# Designing a minibinder against 6-carboxy-5,6,7,8-tetrahydropterin synthase

Target, from Bacteroidota: MTKVRITKEFSFECAHSLYGYDGKCSQLHGHSYRFFVTIKGSPLVSSDSPKGGMLADFRDLKDMVNKIIVDKFDHALVLMEGTPLSSELSQAYTNVIITPFRPTTENLITHFASLISAEISSHPKFAHTELFSLKLHETSTSYVEWYAEDNK

Starting binder: GLDLEVDEFLKSPFAQLMLRVAVAMALALDGDPDDLLSPENFSFGEDFDDDDSGITKEEFFELAKRVVRERRRRQ

Modelled complex:
Amino acid sequence: MTKVRITKEFSFECAHSLYGYDGKCSQLHGHSYRFFVTIKGSPLVSSDSPKGGMLADFRDLKDMVNKIIVDKFDHALVLMEGTPLSSELSQAYTNVIITPFRPTTENLITHFASLISAEISSHPKFAHTELFSLKLHETSTSYVEWYAEDNK
Amino acid sequence: GLDLEVDEFLKSPFAQLMLRVAVAMALALDGDPDDLLSPENFSFGEDFDDDDSGITKEEFFELAKRVVRERRRRQ
Repeated sequence: MTKVRITKEFSFECAHSLYGYDGKCSQLHGHSYRFFVTIKGSPLVSSDSPKGGMLADFRDLKDMVNKIIVDKFDHALVLMEGTPLSSELSQAYTNVIITPFRPTTENLITHFASLISAEISSHPKFAHTELFSLKLHETSTSYVEWYAEDNK
Repeated sequence: GLDLEVDEFLKSPFAQLMLRVAVAMALALDGDPDDLLSPENFSFGEDFDDDDSGITKEEFFELAKRVVRERRRRQ
């Protein structure tokens, strides 16, 4: 039984504010994220399917991650619930996402892992695959990794 | 929500995002732009410096102040 891994790269720009970190209301952070998603499993075996021999179509993987993550977070301002002025900021900026966690890169990648794992376990196109790892670059030289083996 | 206008001469998507968010924060706080839009209130150093935005951080903050003032005049 042959197992393979496939990886798709994504990019998005996202801002966040860590208002509770040091009591400053206007401390704004922003990053150009590069996001890598790796799934694994055994390629499909079907002579009658145009996708036979693939673990998954890269287009389907792209569409799934875009829908649940990239399209939502691209150009978003992410605020932890309870952040002062979040209502005013939501009126002044249309793409505000409220999270129940501080939006650190570590917490974002963990959140993304949860979203992707839930989607691939229930989606027919990915039900034979499993999430292997994620990598999220917050700068050109700094990144966070998540591995399924580390989080069983 | 309120979409923020972005100055089209900013070529970098990252700089455009930061401008839009900075303007939104200044409008939401409803304070003096000279106090709110200053380098000590923002942390986007490495990403901004590595990005080909076409302007300096000082120019970025002057642009943001101008946008806030013009938006307030239109209200």

All structures and binding effects here are computed rather than measured, and may be mistaken.

## Step 1

The binder changes are V to G at position 21, S to N at 43 and D to Q at 47. Helical V21 touches target A15, L28, L77 and Y93, while loop residues S43 and D47 meet target H29 and H31, respectively.

The combination is predicted to diminish binding, and the starting design remains the running best. No reliable pose emerges. Glycine probably costs both hydrophobic contact and helix stability.

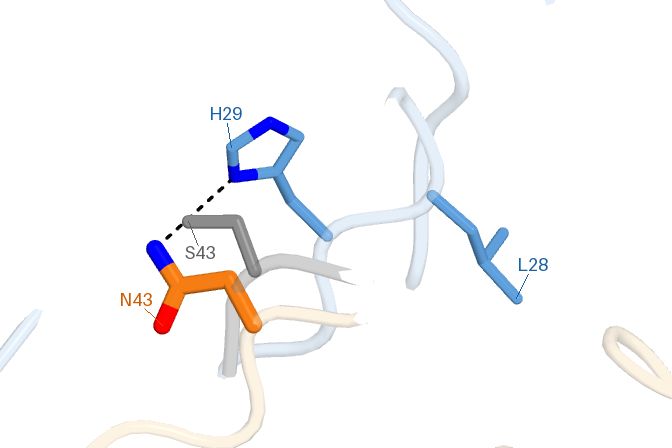
S to N at position 43 beside target L28 and H29, with the old side chain gray, the new one orange and target residues blue. Each close-up shows one of several predicted models, with close polar atoms joined by dashes; the text follows the consensus of the predictions, so the two can differ.

## Step 2

Next come V to M at position 21, S to L at 43 and E to T at 46. V21 occupies its largely hydrophobic patch, S43 hydrogen-bonds to target H29, and loop residue E46 to target T141.

These changes are predicted to be deleterious. Placement is too uncertain to read contacts, though leucine cannot supply serine's side-chain hydrogen bond.

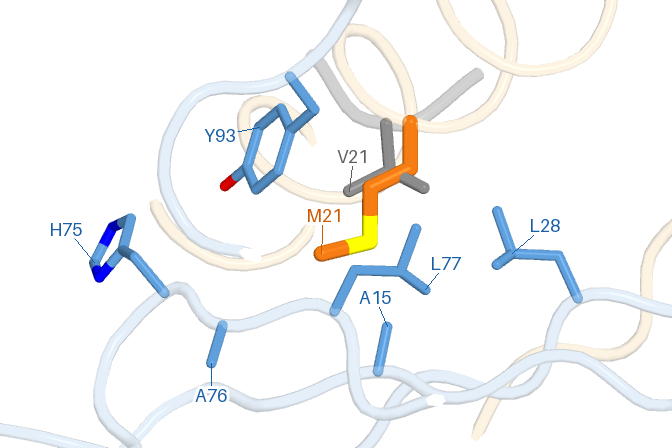
V to M at position 21, with target A15, L28, L77 and Y93.

## Step 3

This step makes L to D at position 2, L to F at 17 and L to M at 29. L2 has no lasting target contact. On the helix, L17 touches target E13, C14 and H75, and L29 touches target L85.

The trio is predicted to boost binding and becomes the running best. F17 keeps leucine's partners and adds target A15, A76 and Y93, although V21 loses A15. Since D2 and M29 gain no contacts, fuller packing by the aromatic ring is the likeliest explanation.

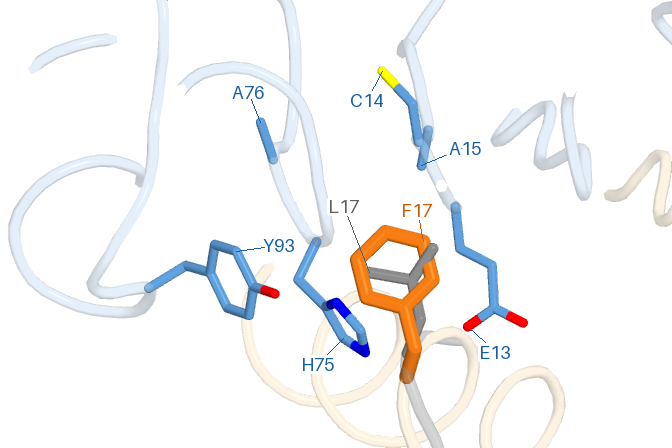
L to F at position 17, with target E13, C14, A15, H75, A76 and Y93.

## Step 4

The changes are F to W at position 17, R to L at 20 and S to D at 43. F17 fills the site just described, helical R20 grazes target H75 and Y93, and S43 lies against target H29.

Binding is predicted to diminish sharply, with no dependable pose. Tryptophan may be too large for the site, but its effect is not isolated.

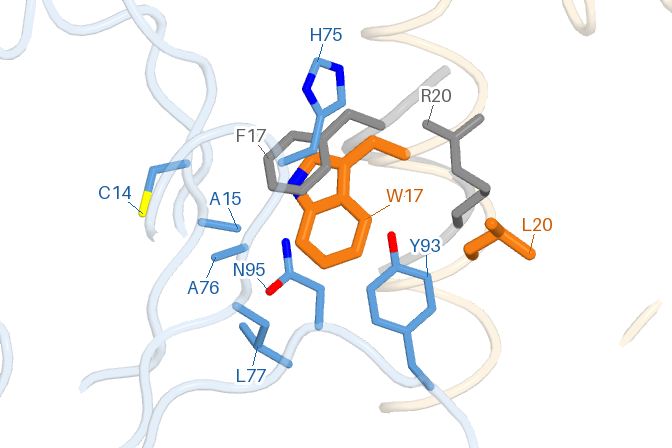
F to W at position 17 and R to L at 20, near target H75, A76 and Y93.

## Step 5

Here the binder takes F to Y at position 14, A to V at 28 and F to V at 42. Helical F14 touches target E13, G30 and H31, helical A28 meets target E88 and L89, and loop residue F42 rests on target L28.

The set is predicted to be beneficial and is carried forward. Y14 adds hydrogen bonds to the backbone of target G30 and H31, V28 reaches target L85, and V42 retains its partner. Either the new hydroxyl or the extra hydrophobic packing could be responsible.

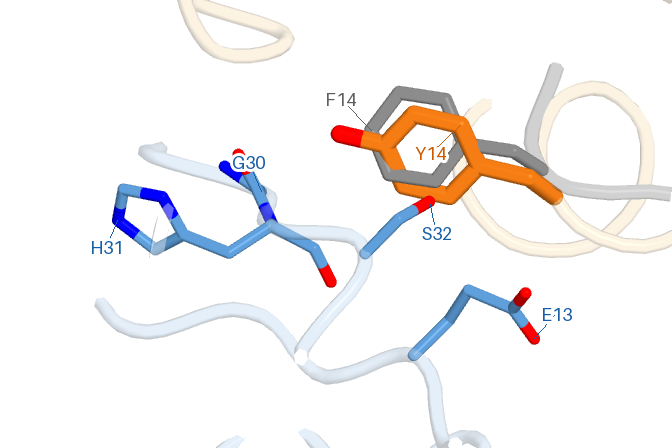
F to Y at position 14, with target E13, G30, H31 and S32.

## Step 6

The loop changes are L to P at position 10, S to D at 43 and D to G at 47. L10 makes no consistent contact. S43 pairs through its backbone with target L28 and G30, and D47 hydrogen-bonds to target S140.

Together they are predicted to boost binding, giving a new running best. D43 keeps the backbone pairing and hydrogen-bonds to target H29, plausibly a good partner for a carboxylate. G47 gives up target S140, Y14 loses target H31, and R20 settles against target Y93. D43 also appeared in step 4, so it does not guarantee a gain.

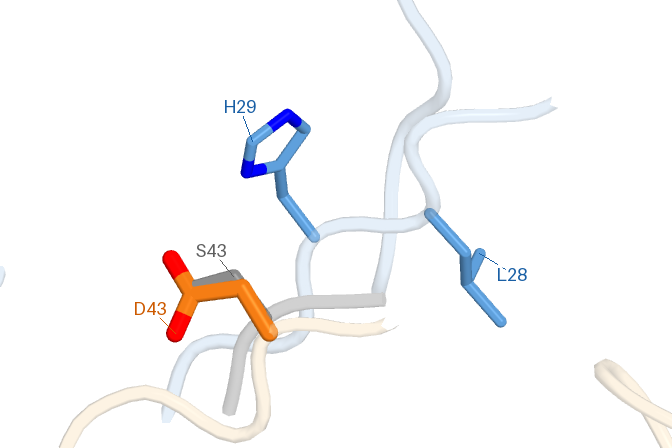
S to D at position 43, with target L28 and H29.

## Step 7

Now come A to Q at position 24, M to I at 25 and L to K at 36. On the helix, A24 touches target A92, and M25 spans target L28, L77 and L89. Loop residue L36 touches target C25.

The predicted effect is deleterious. Q24 retains its partner, but I25 keeps only target L28 and K36 loses contact. Reduced hydrophobic packing is the likely cost.

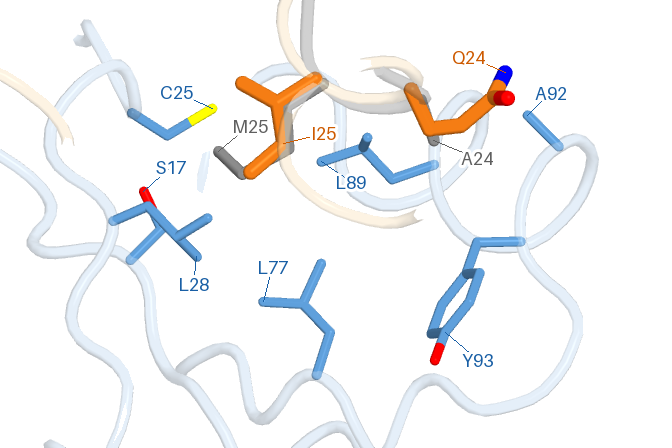
M to I at position 25 and A to Q at 24, near target L28, L77, L89 and A92.

## Step 8

This variant has P to H at position 13, V to I at 21 and M to V at 29, all helical. P13 brushes target H75, V21 touches target L28, L77 and Y93, and M29 now meets target Y19 and S26.

It is predicted to diminish binding. H13 remains peripheral and I21 gains no partners, while V29 loses target S26, perhaps for lack of reach.

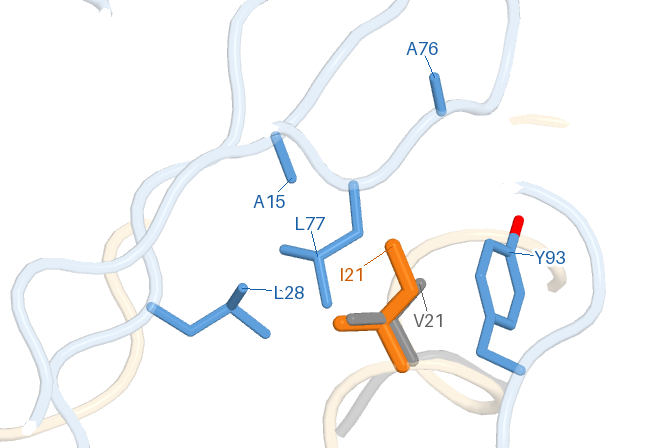
V to I at position 21, with target L28, L77 and Y93.

## Step 9

The changes are F to I at position 17, A to V at 24 and N to L at 41. F17 touches target C14, A15, H75, A76 and Y93, and A24 faces target A92. Loop residue N41 forms a backbone hydrogen bond with target L28.

A strongly deleterious effect is predicted, and the binder cannot be placed reliably. Losing the broad ring at 17 may contribute.

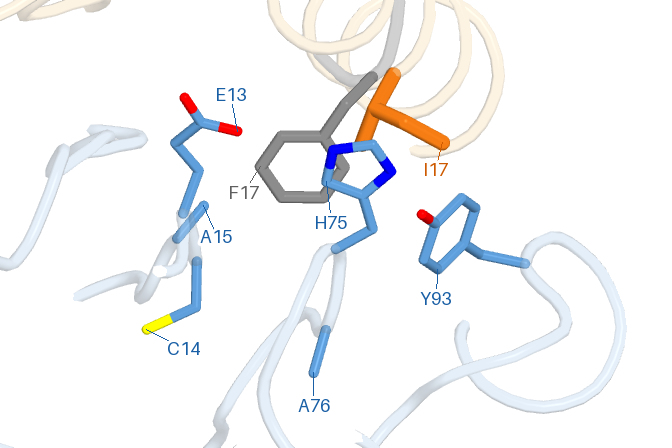
F to I at position 17, laid onto the earlier design's pose, near target C14, A15, H75, A76 and Y93.

## Step 10

This step combines A to E at position 24, D to E at 43 and G to Q at 45. A24 adjoins target A92, D43 bonds to target H29, and loop residue G45 pairs with the backbone of target G30.

The changes are predicted to diminish binding greatly. Yet those contacts persist, and Q45 adds hydrogen bonds to target S32, so contacts do not explain the result. Loop strain or a poorly solvated charge at 24 is possible.

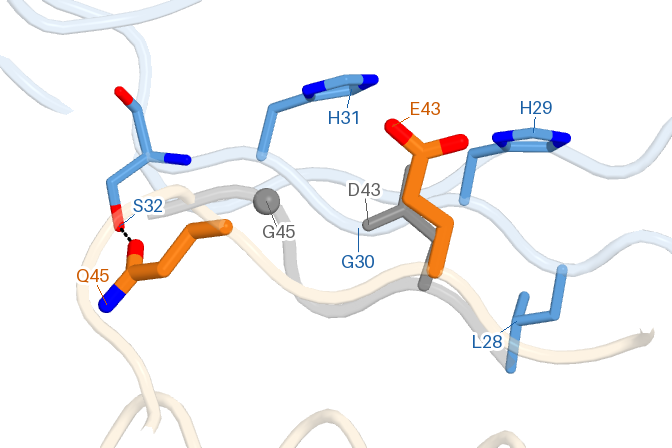
D to E at position 43 and G to Q at 45, near target H29, G30 and S32.

## Step 11

The loop receives V to Y at position 42, F to I at 44 and G to N at 45. V42 touches target L28, F44 skims target G30, and G45 hydrogen-bonds to that same glycine.

This combination is predicted to be highly deleterious. Y42 keeps its partner, but N45 loses the backbone bond and M29 loses target Y19 and S26. The loop may be most comfortable with glycine's flexibility at 45.

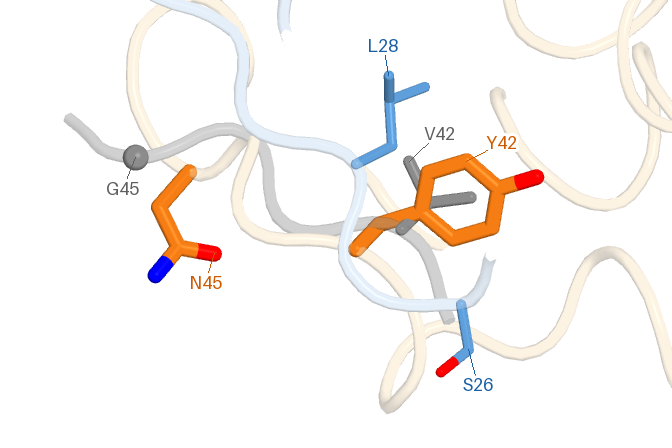
G to N at position 45 and V to Y at 42, near target S26 and L28, with the old binder laid onto the new pose.

## Step 12

Next are Y to K at position 14, V to L at 21 and N to H at 41. Y14 touches target E13 and G30, while V21 and N41 both contact target L28.

Binding is predicted to diminish. K14 forms a salt bridge with target E13 and a hydrogen bond to target S32 but leaves G30, and L21 and H41 keep their partners. The polar gains may not repay the lost ring and the contacts that M29 and V42 shed.

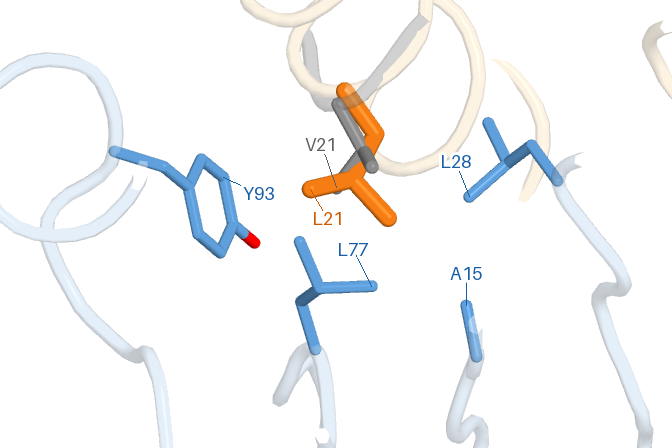
V to L at position 21, with target A15, L28, L77 and Y93.

## Step 13

The helix takes F to V at position 17, V to I at 21 and V to I at 28. F17 and V21 share target Y93, and V28 touches target L85, E88 and L89.

The set is predicted to diminish binding substantially. I21 keeps its partners and I28 adds target A92, but V17 retains only target H75. The underfilled site at 17 probably dominates.

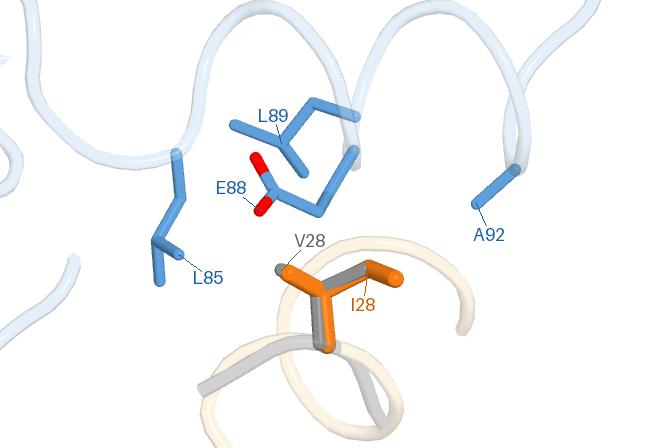
V to I at position 28, with target L85, E88, L89 and A92.

## Step 14

The changes are Y to M at position 14, A to M at 24 and V to Y at 28. Y14 meets target E13 and G30, while A24 and V28 face the target helix carrying E88, L89 and A92.

The prediction is strongly deleterious. M14 trades target E13 for H31, and M24 reaches target L77, L89, Y93 and V96. Y28 also touches target Y93, which F17, R20 and V21 all lose. The bulkier residues seem to displace existing packing.

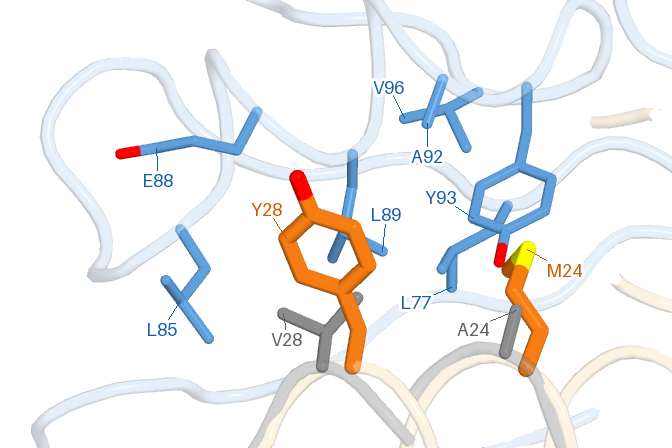
V to Y at position 28 and A to M at 24, near target L77, L89, Y93 and V96.

## Step 15

Here come F to Y at position 17, V to T at 21 and V to A at 28. F17 and V21 both lean on target Y93, and V28 covers target L85, E88 and L89.

These changes are predicted to diminish binding markedly. Y17 hydrogen-bonds to the backbone of target A15 and A76, but it and T21 lose target Y93, and A28 keeps only target L89. The new bonds apparently cannot offset thinner hydrophobic packing.

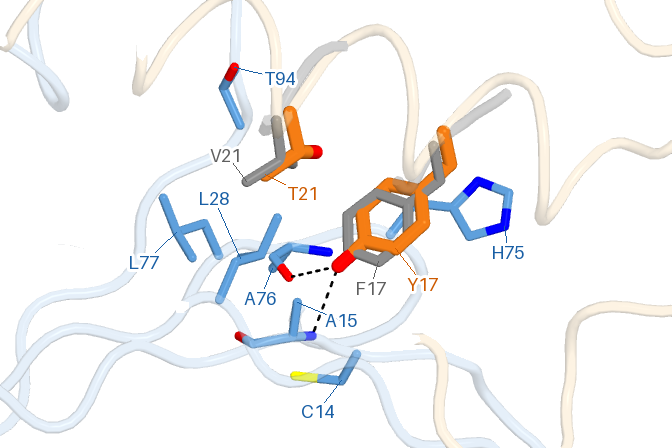
F to Y at position 17 and V to T at 21, near target A15, L28, A76 and L77.

## Step 16

This variant carries R to Q at position 20, F to Y at 44 and E to N at 46. R20 touches target Y93, and F44 grazes target G30. E46 lies against target T139 and hydrogen-bonds to target S140.

It is predicted to be deleterious. Q20 keeps its partner, Y44 has no stable contact, and N46 switches to target H31 and S32. The shorter side chain probably cannot reach target S140.

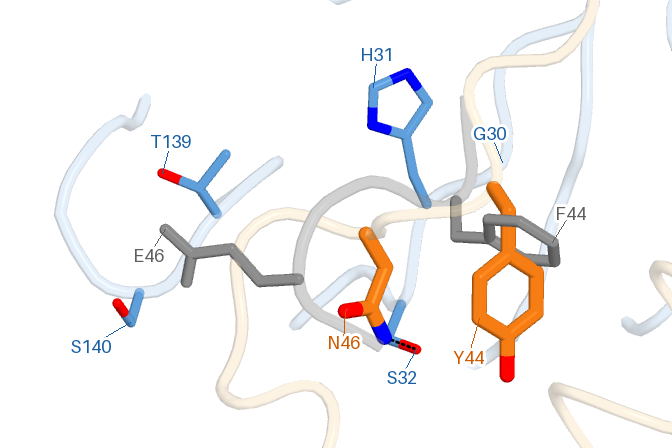
E to N at position 46 and F to Y at 44, near target G30, H31, S32, T139 and S140.

## Step 17

The changes are P to V at position 13, F to H at 17 and D to E at 43. P13 lies at the edge of target H75, F17 fills the adjoining site, and D43 bonds to target H29.

Binding is predicted to diminish steeply. V13 touches target E13, and E43 preserves aspartate's contacts. H17 hydrogen-bonds to target Y93 and the backbone of target H75 and A76, yet burying a polar ring may cost more than those bonds return.

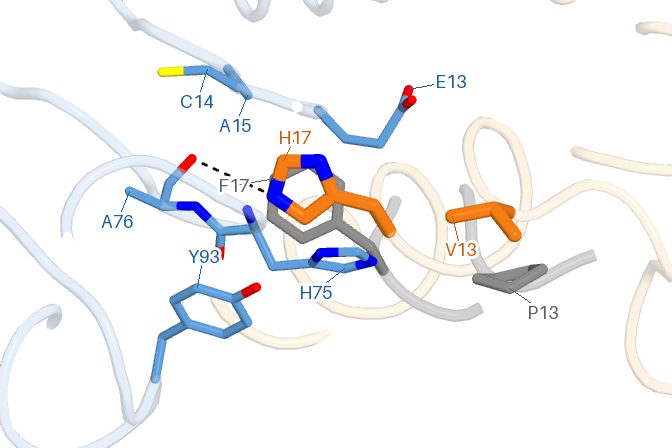
F to H at position 17 and P to V at 13, near target E13, H75, A76 and Y93.

## Step 18

This step makes F to A at position 17, V to M at 42 and E to D at 46. F17 spans target C14, A15, H75, A76 and Y93, V42 touches target L28, and E46 bonds to target S140.

The combination is predicted to be severely deleterious. The binder shifts, and all three new residues make only glancing contact. Y14 moves toward target A15 and H75, suggesting that F17 had helped fix the helix's position.

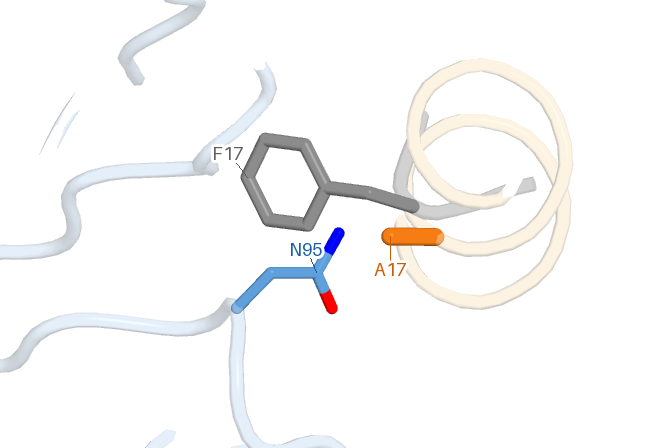
F to A at position 17, near target N95, with the old binder laid onto the new pose.

## What this target wants from a binder

The best design comes from step 6 and carries the changes of steps 3, 5 and 6. It has a confidently modelled interface and is predicted to bind much better than the start.

Final binder: GDDLEVDEFPKSPYAQFMLRVAVAMALVMDGDPDDLLSPENVDFGEGFDDDDSGITKEEFFELAKRVVRERRRRQ

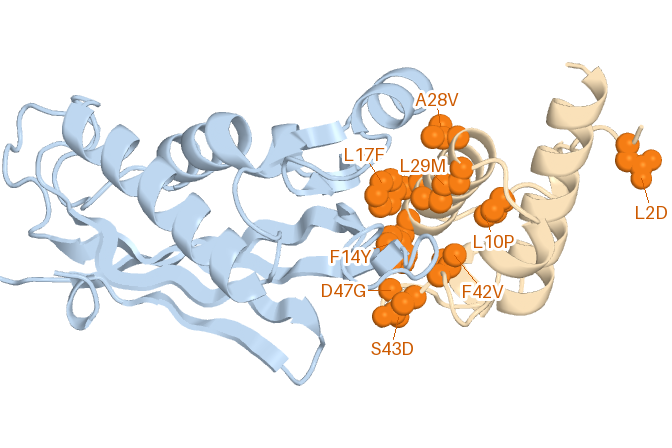
The final complex, with the target pale blue, the binder pale orange and side chains that differ from the start as orange spheres.

Because changes always came in groups, individual preferences are inferences. The predictions favor a hydrophobic helix face centred on binder F17, against target C14, A15, H75, A76 and Y93. Every variant replacing it, whether with a smaller, larger or more polar residue, is predicted to bind far more weakly. Around it, they favor tyrosine at 14, compact residues at 21, 24 and 28 (valine, alanine and valine), and long, flexible methionines at 25 and 29. M18, V21 and M25 converge on target L28.

In the binder's loop, the predictions favor backbone hydrogen bonds from positions 41, 43 and 45 to target L28 and G30. They also favor aspartate at 43 beside target H29, glycine at 45, and a glutamate at 46 long enough to reach target S140.

They disfavor crowding target Y93 with bulky residues at 24 and 28, shortening the methionines, and trading hydrophobic packing for extra hydrogen bonds or a salt bridge.